Client: A tyrosine in a loop of the target, precorrin-2 dehydrogenase from Bacillota, lies against my 75-residue minibinder. What surrounds it?

The target sequence is: MKTEKKLFPLYTDLTQKKAVVIGGGKIAARRIKSLLGFIGELVVIAPDVQPEIRELAKSGELVWKQKRYEREDLYDADLALAATDDRAVNEDIYSACKCLGILVNTASDQNKCDFHFPGIICYEGVVIGFNAAGRDHKKTRQMREKVEEFLNTPGGME

The starting binder is: MRELVLVEEGGRLKIYRFNGMIYAFIKKDGEPFIIALMSEKYPYNPNKKYNSEEEIKELERLEELLKKIVEVLLS

Structure prediction before any mutation:
Amino acid sequence: MKTEKKLFPLYTDLTQKKAVVIGGGKIAARRIKSLLGFIGELVVIAPDVQPEIRELAKSGELVWKQKRYEREDLYDADLALAATDDRAVNEDIYSACKCLGILVNTASDQNKCDFHFPGIICYEGVVIGFNAAGRDHKKTRQMREKVEEFLNTPGGME
Amino acid sequence: MRELVLVEEGGRLKIYRFNGMIYAFIKKDGEPFIIALMSEKYPYNPNKKYNSEEEIKELERLEELLKKIVEVLLS
Repeated sequence: MKTEKKLFPLYTDLTQKKAVVIGGGKIAARRIKSLLGFIGELVVIAPDVQPEIRELAKSGELVWKQKRYEREDLYDADLALAATDDRAVNEDIYSACKCLGILVNTASDQNKCDFHFPGIICYEGVVIGFNAAGRDHKKTRQMREKVEEFLNTPGGME
Repeated sequence: MRELVLVEEGGRLKIYRFNGMIYAFIKKDGEPFIIALMSEKYPYNPNKKYNSEEEIKELERLEELLKKIVEVLLS
């Protein structure tokens, strides 16, 4: 009988931590938005990136290194996100992180994640997290979007 | 260490308050979901009980917000 994974929800202080995001697509952009209000330093490694990542790099809110992934890119990371469109590259990032003791989220494989991204809303000084028990990123996003729409509707709280 | 208060119990909703946070475990269509709220003013601290009038009032604010969120999600 296989032991089922159990995920413990934590609020953690990332203000002095470095995140390295490998990949610049829509998944990477969404995760970067989730991290920017919380993470101390954020570096994106990708040959090309979504427009919003490019704008964040221009404003100095993150560092974009315009290159392909190399293992040395991980050496001082506290967190890593493997979010390329190449599954084999994502597997290499995961393996390197395990060897280096770096917490890794592999966007292409839920079973190769040391942590998961909750849906997050910041509303009137409250951080609201949503999680479908770590199993369904689409359901988590749908919940966040529905609640965010409600909270942003005038008179919605009434 | 943590203090859990069962605020409401039904077939679909259990709410717990502890350490400057409030959690809801909701069940919709047989699927479990976790919603967690933390105040930025009184952030989670596992080594502290939140007992002052200000802290209790903030937790009550979080509970009220959570109830409205749950109503939206269960509607």

Consultant: That is the target's Tyr11. Nearby, the binder's fourth strand pairs with the target's backbone from Gly125 to Asn131, while its helix covers hydrophobic target residues such as Val126, Ile128 and Val147. All structures and binding outcomes here are computed, not measured. Each variant is compared with the template, the best design so far.

Client: The binder's last residue, Ser75, only grazes the target's Lys146. How does S75A affect recognition?

Consultant: Predicted recognition is essentially the same, so the template stays. Alanine is just as peripheral, suggesting that the hydroxyl adds little.

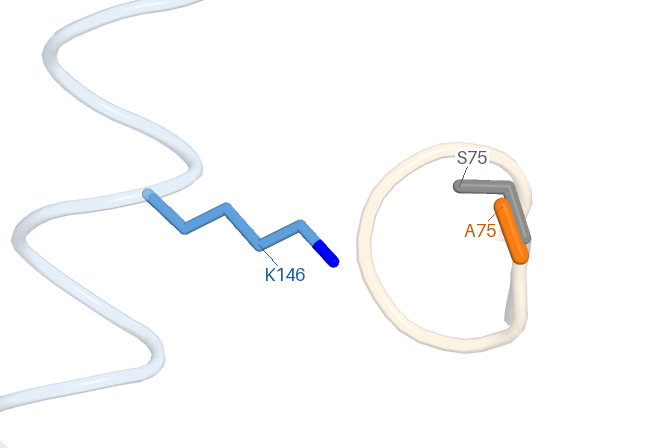
S75A beside the target's Lys146, with the old side chain gray, the new one orange and target residues blue. Dashes in these pictures mark polar contacts in a single prediction; a bond that most other predictions lack is treated as absent in the text.

Client: Could E31Q/E40D tighten the hold? The binder's Glu31 brushes the target's Lys139, and Glu40, in a loop, touches the target's Gly125 and Val127.

Consultant: No, the modelled hold stays similar, and neither substitution is kept. Gln31 remains marginal. Asp40 loses Val127 but keeps a backbone hydrogen bond to Gly125, which may matter more.

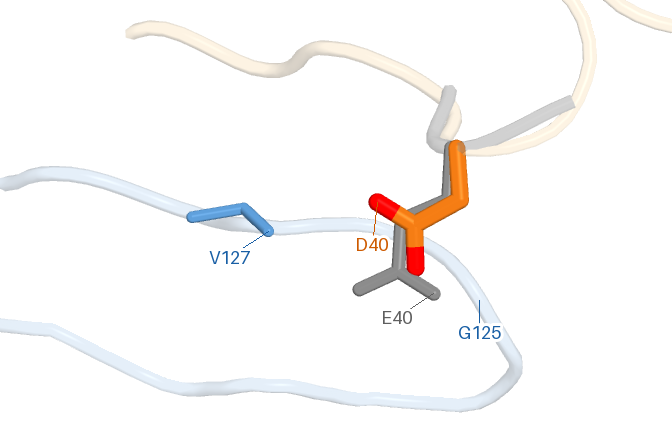
E40D with the target's Gly125 and Val127.

Client: Tyr23, on the binder's third strand, rests on the target's Pro9. What does Y23F do to the bound state?

Consultant: It is predicted to stabilise it, and this becomes the template. Phe23 contacts the target's Phe8 as well as Pro9, and the binder's Phe18 and Ile34 reach the target's Phe8 and Leu7, respectively. Without the hydroxyl, the ring probably suits this hydrophobic loop better.

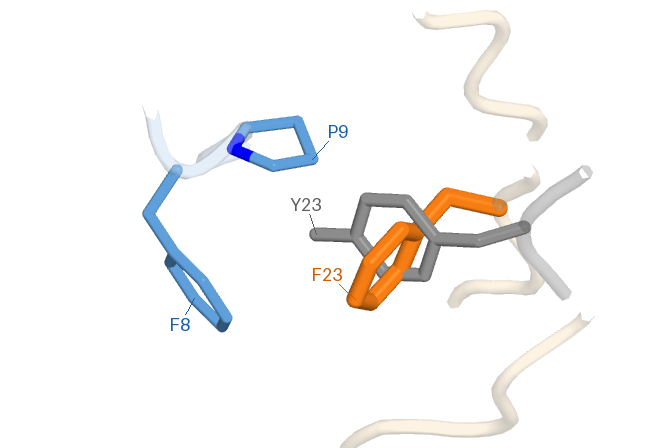
Y23F with the target's Phe8 and Pro9.

Client: With F23Q replacing that ring against the target's Phe8 and Pro9, would the binder hold more firmly?

Consultant: No, less firmly in the prediction, so Phe23 stays. Glutamine hardly reaches Pro9, and the binder's new contacts with Phe8 and Leu7 disappear. A flexible, polar side chain seems a poor substitute for a nonpolar ring.

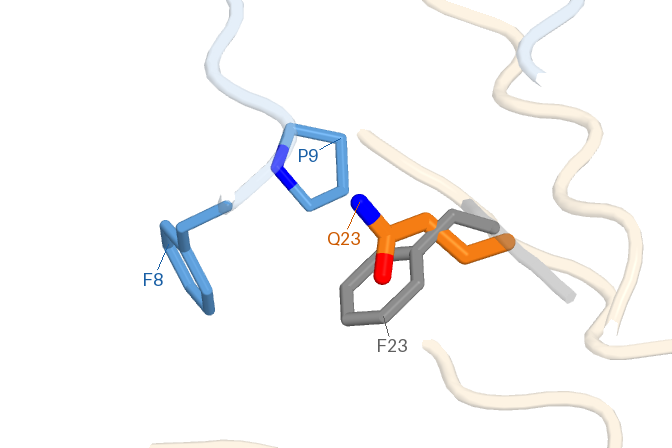
F23Q with the target's Phe8 and Pro9.

Client: Ala36, on the binder's fourth strand, nestles against the target's Tyr11, and its backbone hydrogen-bonds to Tyr11 and Gly129. Could you explain the effect of A36V on recognition?

Consultant: Predicted recognition suffers greatly, and alanine stays. Valine keeps the Gly129 pairing but loses the hydrogen bond to Tyr11, and binder contacts with the target's Leu7 and Phe8 go too. Its branched side chain probably crowds the loop.

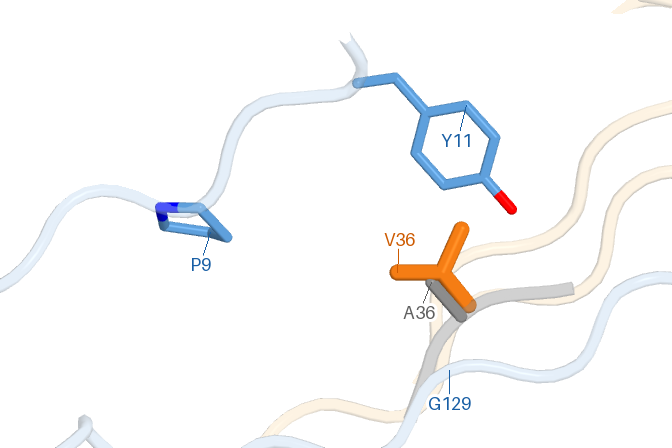
A36V with the target's Pro9, Tyr11 and Gly129.

Client: Could E40Q give a tighter hold, where the binder's Glu40 meets the target's Gly125 and Val127?

Consultant: No, a looser hold is expected, so it is dropped. Glutamine makes the same contacts, which leaves the result unexplained locally. Since aspartate was tolerated in a paired change, the negative charge may help.

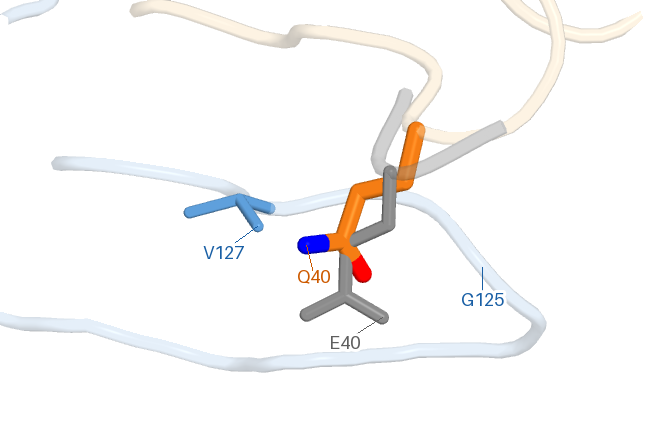
E40Q with the target's Gly125 and Val127.

Client: The binder's Met38 leans on the target's Tyr11 and pairs with the backbone of Val127. How would you characterise the impact of M38S on the bound state?

Consultant: The modelled complex is stabilised, making this the template. Serine keeps both interactions, and the binder's Phe33 picks up the target's Lys139. The contacts offer little explanation, though a small side chain may fit more easily beside Tyr11.

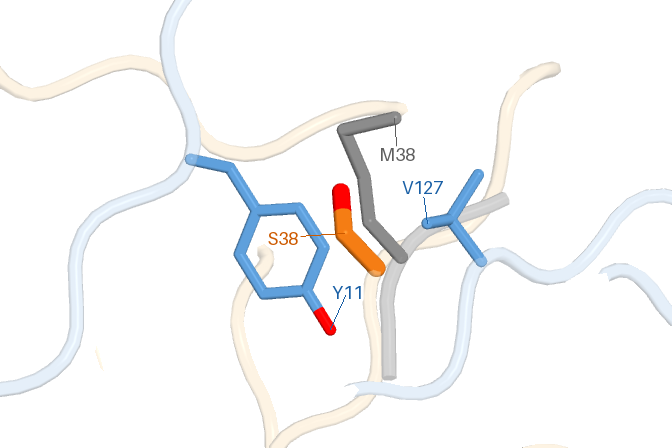
M38S with the target's Tyr11 and Val127.

Client: Leu59, in the binder's helix, has no lasting contact with the target. Would L59P make the binder hold more firmly?

Consultant: No, less firmly as computed, so leucine stays. Proline makes no steady contact either, but the binder's Leu37 and Tyr44 lose their interactions with the target's Tyr11. Proline lacks the amide hydrogen a helix needs, so it may distort the supporting fold.

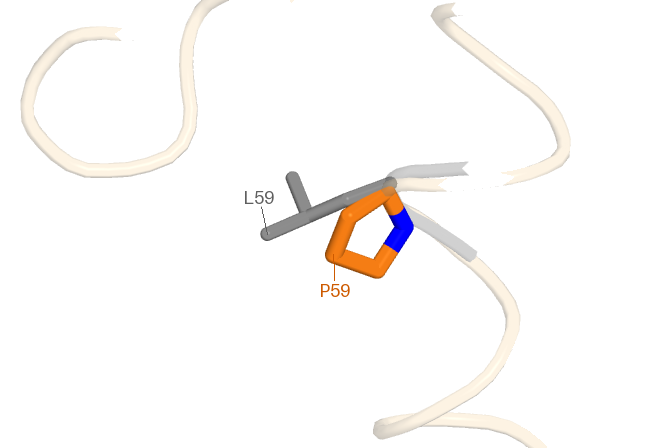
L59P, with no target residue close enough to be drawn.

Client: How does L37W/S75D affect recognition? The binder's Leu37 lies on the target's Val126 and Ile128, with a backbone hydrogen bond to Tyr11, while Ser75 skims the target's Lys146.

Consultant: Predicted recognition suffers severely, and both are discarded. No reliable bound arrangement emerges. An oversized tryptophan at the centre of the interface is the likelier cause, but the pair doesn't isolate it.

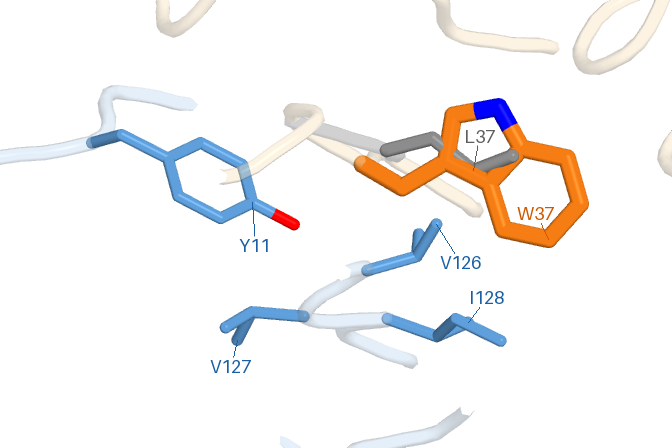
L37W with the target's Tyr11, Val126, Val127 and Ile128.

Client: The binder's Ala36 sits against the target's Pro9 and Tyr11 in this template. Could A36S tighten the hold?

Consultant: No, the predicted hold is looser, and alanine stays. Serine adds a hydrogen bond to Tyr11 but loses Pro9. Taken with valine, this suggests a spot for something both small and nonpolar.

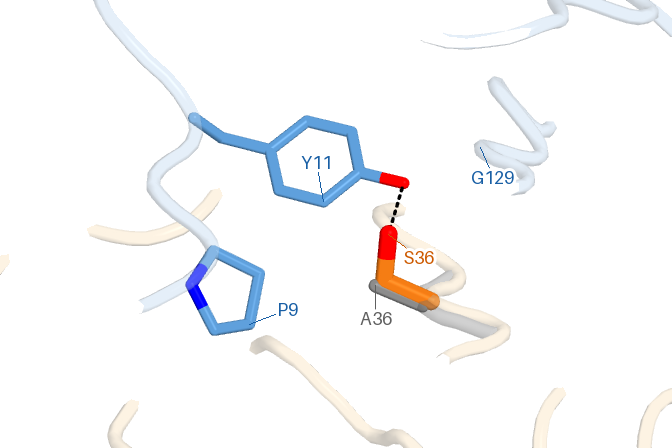
A36S with the target's Pro9, Tyr11 and Gly129.

Client: What does R2F/E40F do to the bound state? The binder's Arg2 touches the target's Phe8, and Glu40 still meets the target's Gly125 and Val127.

Consultant: The modelled complex is destabilised, so neither is kept. Phe2 finds no steady partner, while Phe40 retains the glutamate's contacts. Losing either the arginine's contact or the acid's charge could be responsible.

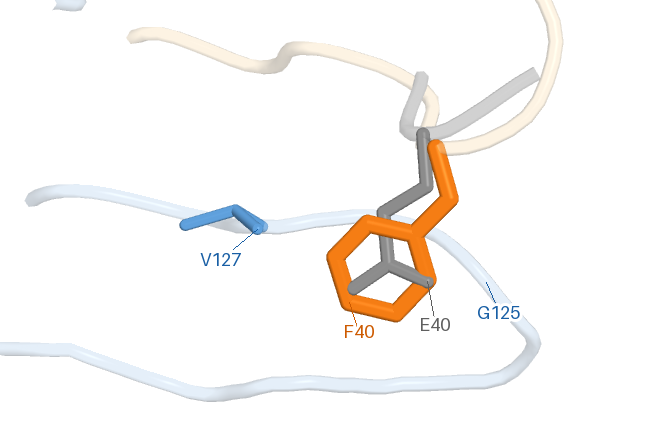
E40F with the target's Gly125 and Val127.

Client: The binder's Ser38 adjoins the target's Tyr11 and pairs with Val127. With S38F, would it hold more firmly?

Consultant: No, far less firmly in the prediction, so serine stays. The ring adds packing against Val127, but the binder's Leu37 loses its hydrogen bond to the target's Tyr11, and other binder contacts with Phe8 and Pro9 disappear. Serine, methionine and phenylalanine fare in that order, suggesting that bulk here displaces the target's loop.

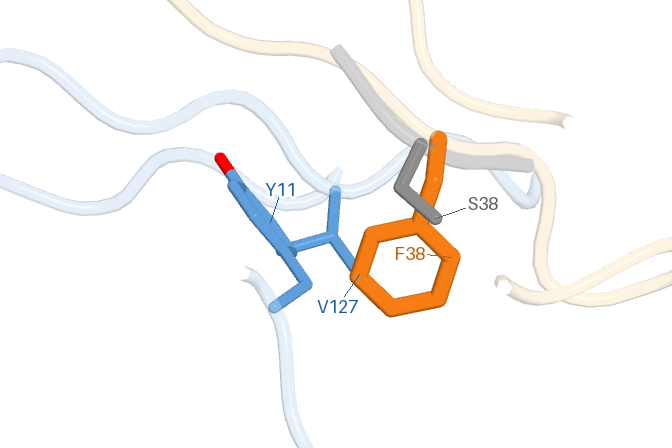
S38F with the target's Tyr11 and Val127.

Client: Tyr44, in a binder loop, covers the target's Leu10 and Tyr11. What is the effect of Y44V on recognition?

Consultant: Recognition is predicted to suffer, and tyrosine stays. Valine keeps neither contact, presumably because it is too short to reach.

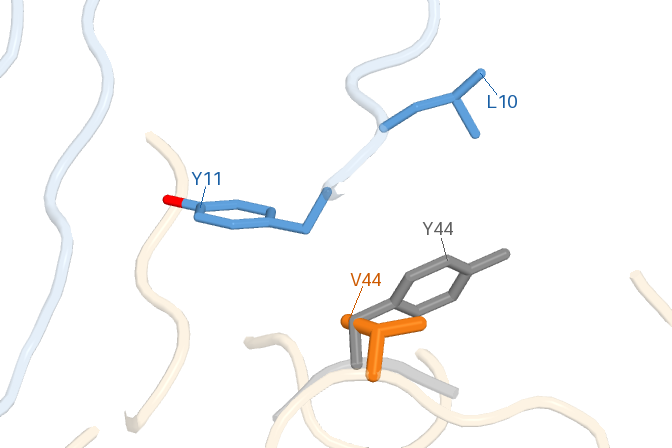
Y44V with the target's Leu10 and Tyr11.

Client: Could F25Y/P32K give a tighter hold? The binder's Phe25, on the third strand, just brushes the target's Leu7, and Pro32, on the fourth, rests on the target's Ala133.

Consultant: Yes, a tighter hold is predicted, and both enter the template. Tyr25 lies against the target's Lys6 and hydrogen-bonds to the backbone of Leu7. Lys32 forms a salt bridge with the target's Glu4 and a backbone hydrogen bond with Ala133, plausibly using the amide hydrogen that proline lacks. Either or both could account for the gain.

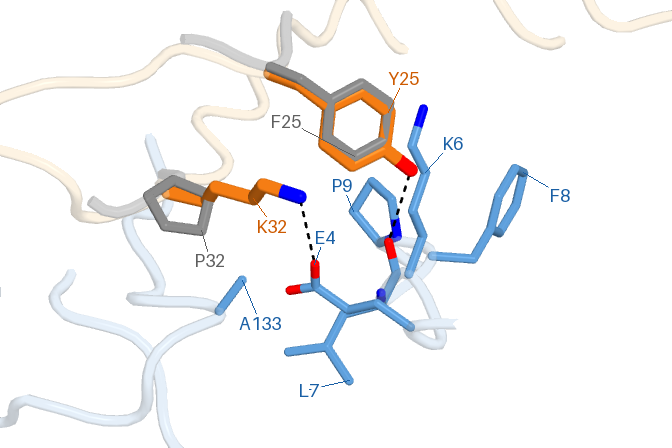
F25Y/P32K with the target's Glu4, Lys6, Leu7, Phe8, Pro9 and Ala133.

Client: Leu73, near the end of the binder's helix, contacts the target's Met143 and Val147. What is the impact of L73F on the bound state?

Consultant: Its computed stability is about the same, so leucine stays. Phenylalanine keeps Met143 but loses Val147, while the binder's Glu31 and Ser75 gain polar interactions with the target's Lys139 and Lys146, respectively. These changes may roughly cancel.

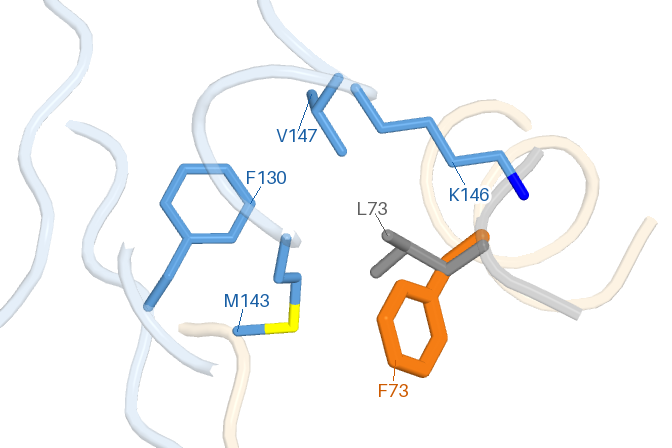
L73F with the target's Phe130, Met143, Lys146 and Val147.

Client: Arg61, in the binder's helix, hydrogen-bonds to the backbone of the target's Glu124. Would R61Q make the binder hold more firmly?

Consultant: No, less firmly as modelled, and arginine stays. Glutamine makes no lasting contact, and the binder's Leu65 comes away from the target's Tyr123 and Val126. Arginine's long reach probably anchors this part of the helix.

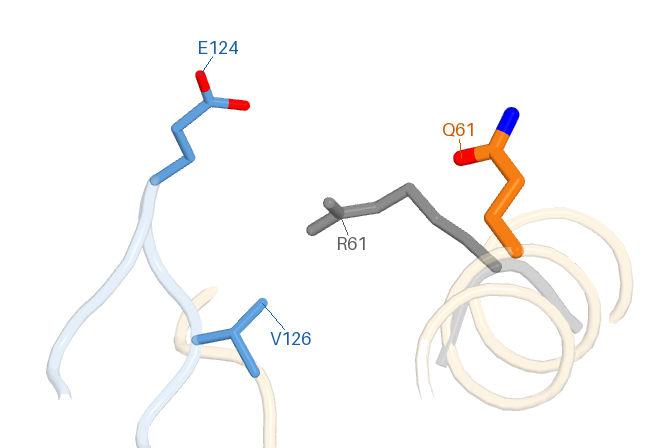
R61Q with the target's Glu124 and Val126.

Client: Further along that helix, the binder's Ile69 sits on the target's Ile128 and Val147. How does I69P affect recognition?

Consultant: Predicted recognition suffers badly, with no dependable pose, so isoleucine stays. Proline probably both kinks the helix and removes hydrophobic packing.

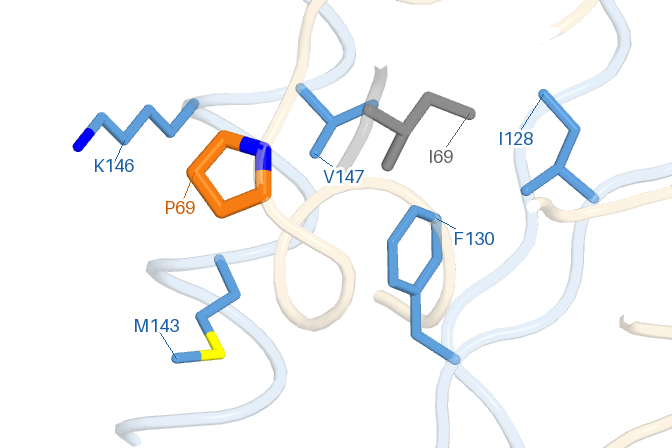
I69P, laid onto the template's pose, with the target's Ile128, Phe130, Met143, Lys146 and Val147.

Client: Could E63R/L73F tighten the hold? The binder's Glu63 has no steady partner on the target, and Leu73 touches the target's Met143 and Val147.

Consultant: No, the expected hold stays similar, and the template stands. Arg63 stays clear of the target, and Phe73 again keeps only Met143. Since L73F alone was also neutral, the charge at position 63 seems to matter little.

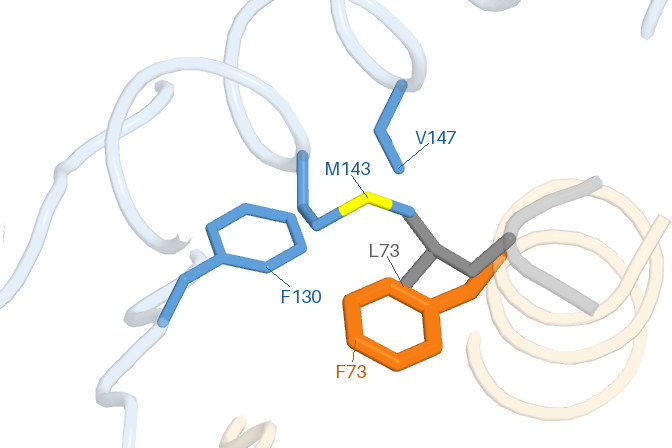
L73F with the target's Phe130, Met143 and Val147.

Client: Which design comes out best overall?

Consultant: The one carrying Y23F/F25Y/P32K/M38S. Its interface is modelled with confidence, and it is predicted to bind far better than the start.

Its sequence is: MRELVLVEEGGRLKIYRFNGMIFAYIKKDGEKFIIALSSEKYPYNPNKKYNSEEEIKELERLEELLKKIVEVLLS

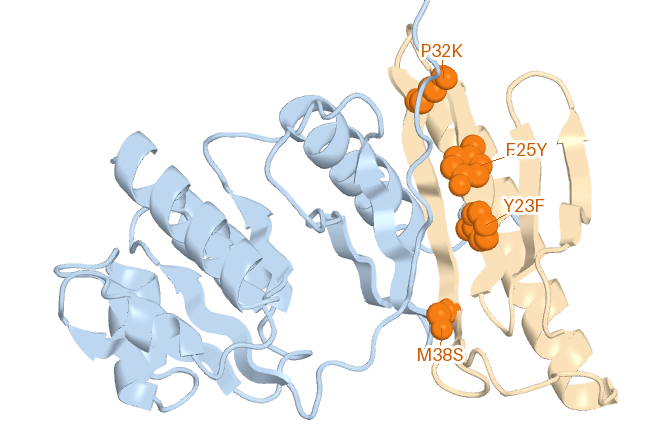
The whole final complex, with the target pale blue, the binder pale orange and side chains that differ from the start as orange spheres.

Client: So what does this target want from a binder?

Consultant: The predictions favor a binder strand, from position 32 to 38, paired with the target's backbone and leaving room for its Tyr11. That means small side chains at binder positions 36 and 38, with alanine and serine faring best, and Tyr44 reaching in from a loop. The target's Phe8 and Pro9 suit a nonpolar ring at binder position 23, while the binder's Tyr25 and Lys32, favored as a pair, add polar links at the edge.

The binder's Leu37, Leu65, Ile69 and Leu73 cover the target's hydrophobic strand and helix, with Arg61 anchoring alongside and an acidic residue apparently preferred at 40. Binder positions 63, 73 and 75 tolerate some change. The predictions argue against bulk at 36, 38 and probably 37, polar side chains at 23 or 36, shortening 44 or 61, and proline within the helix, even away from the interface.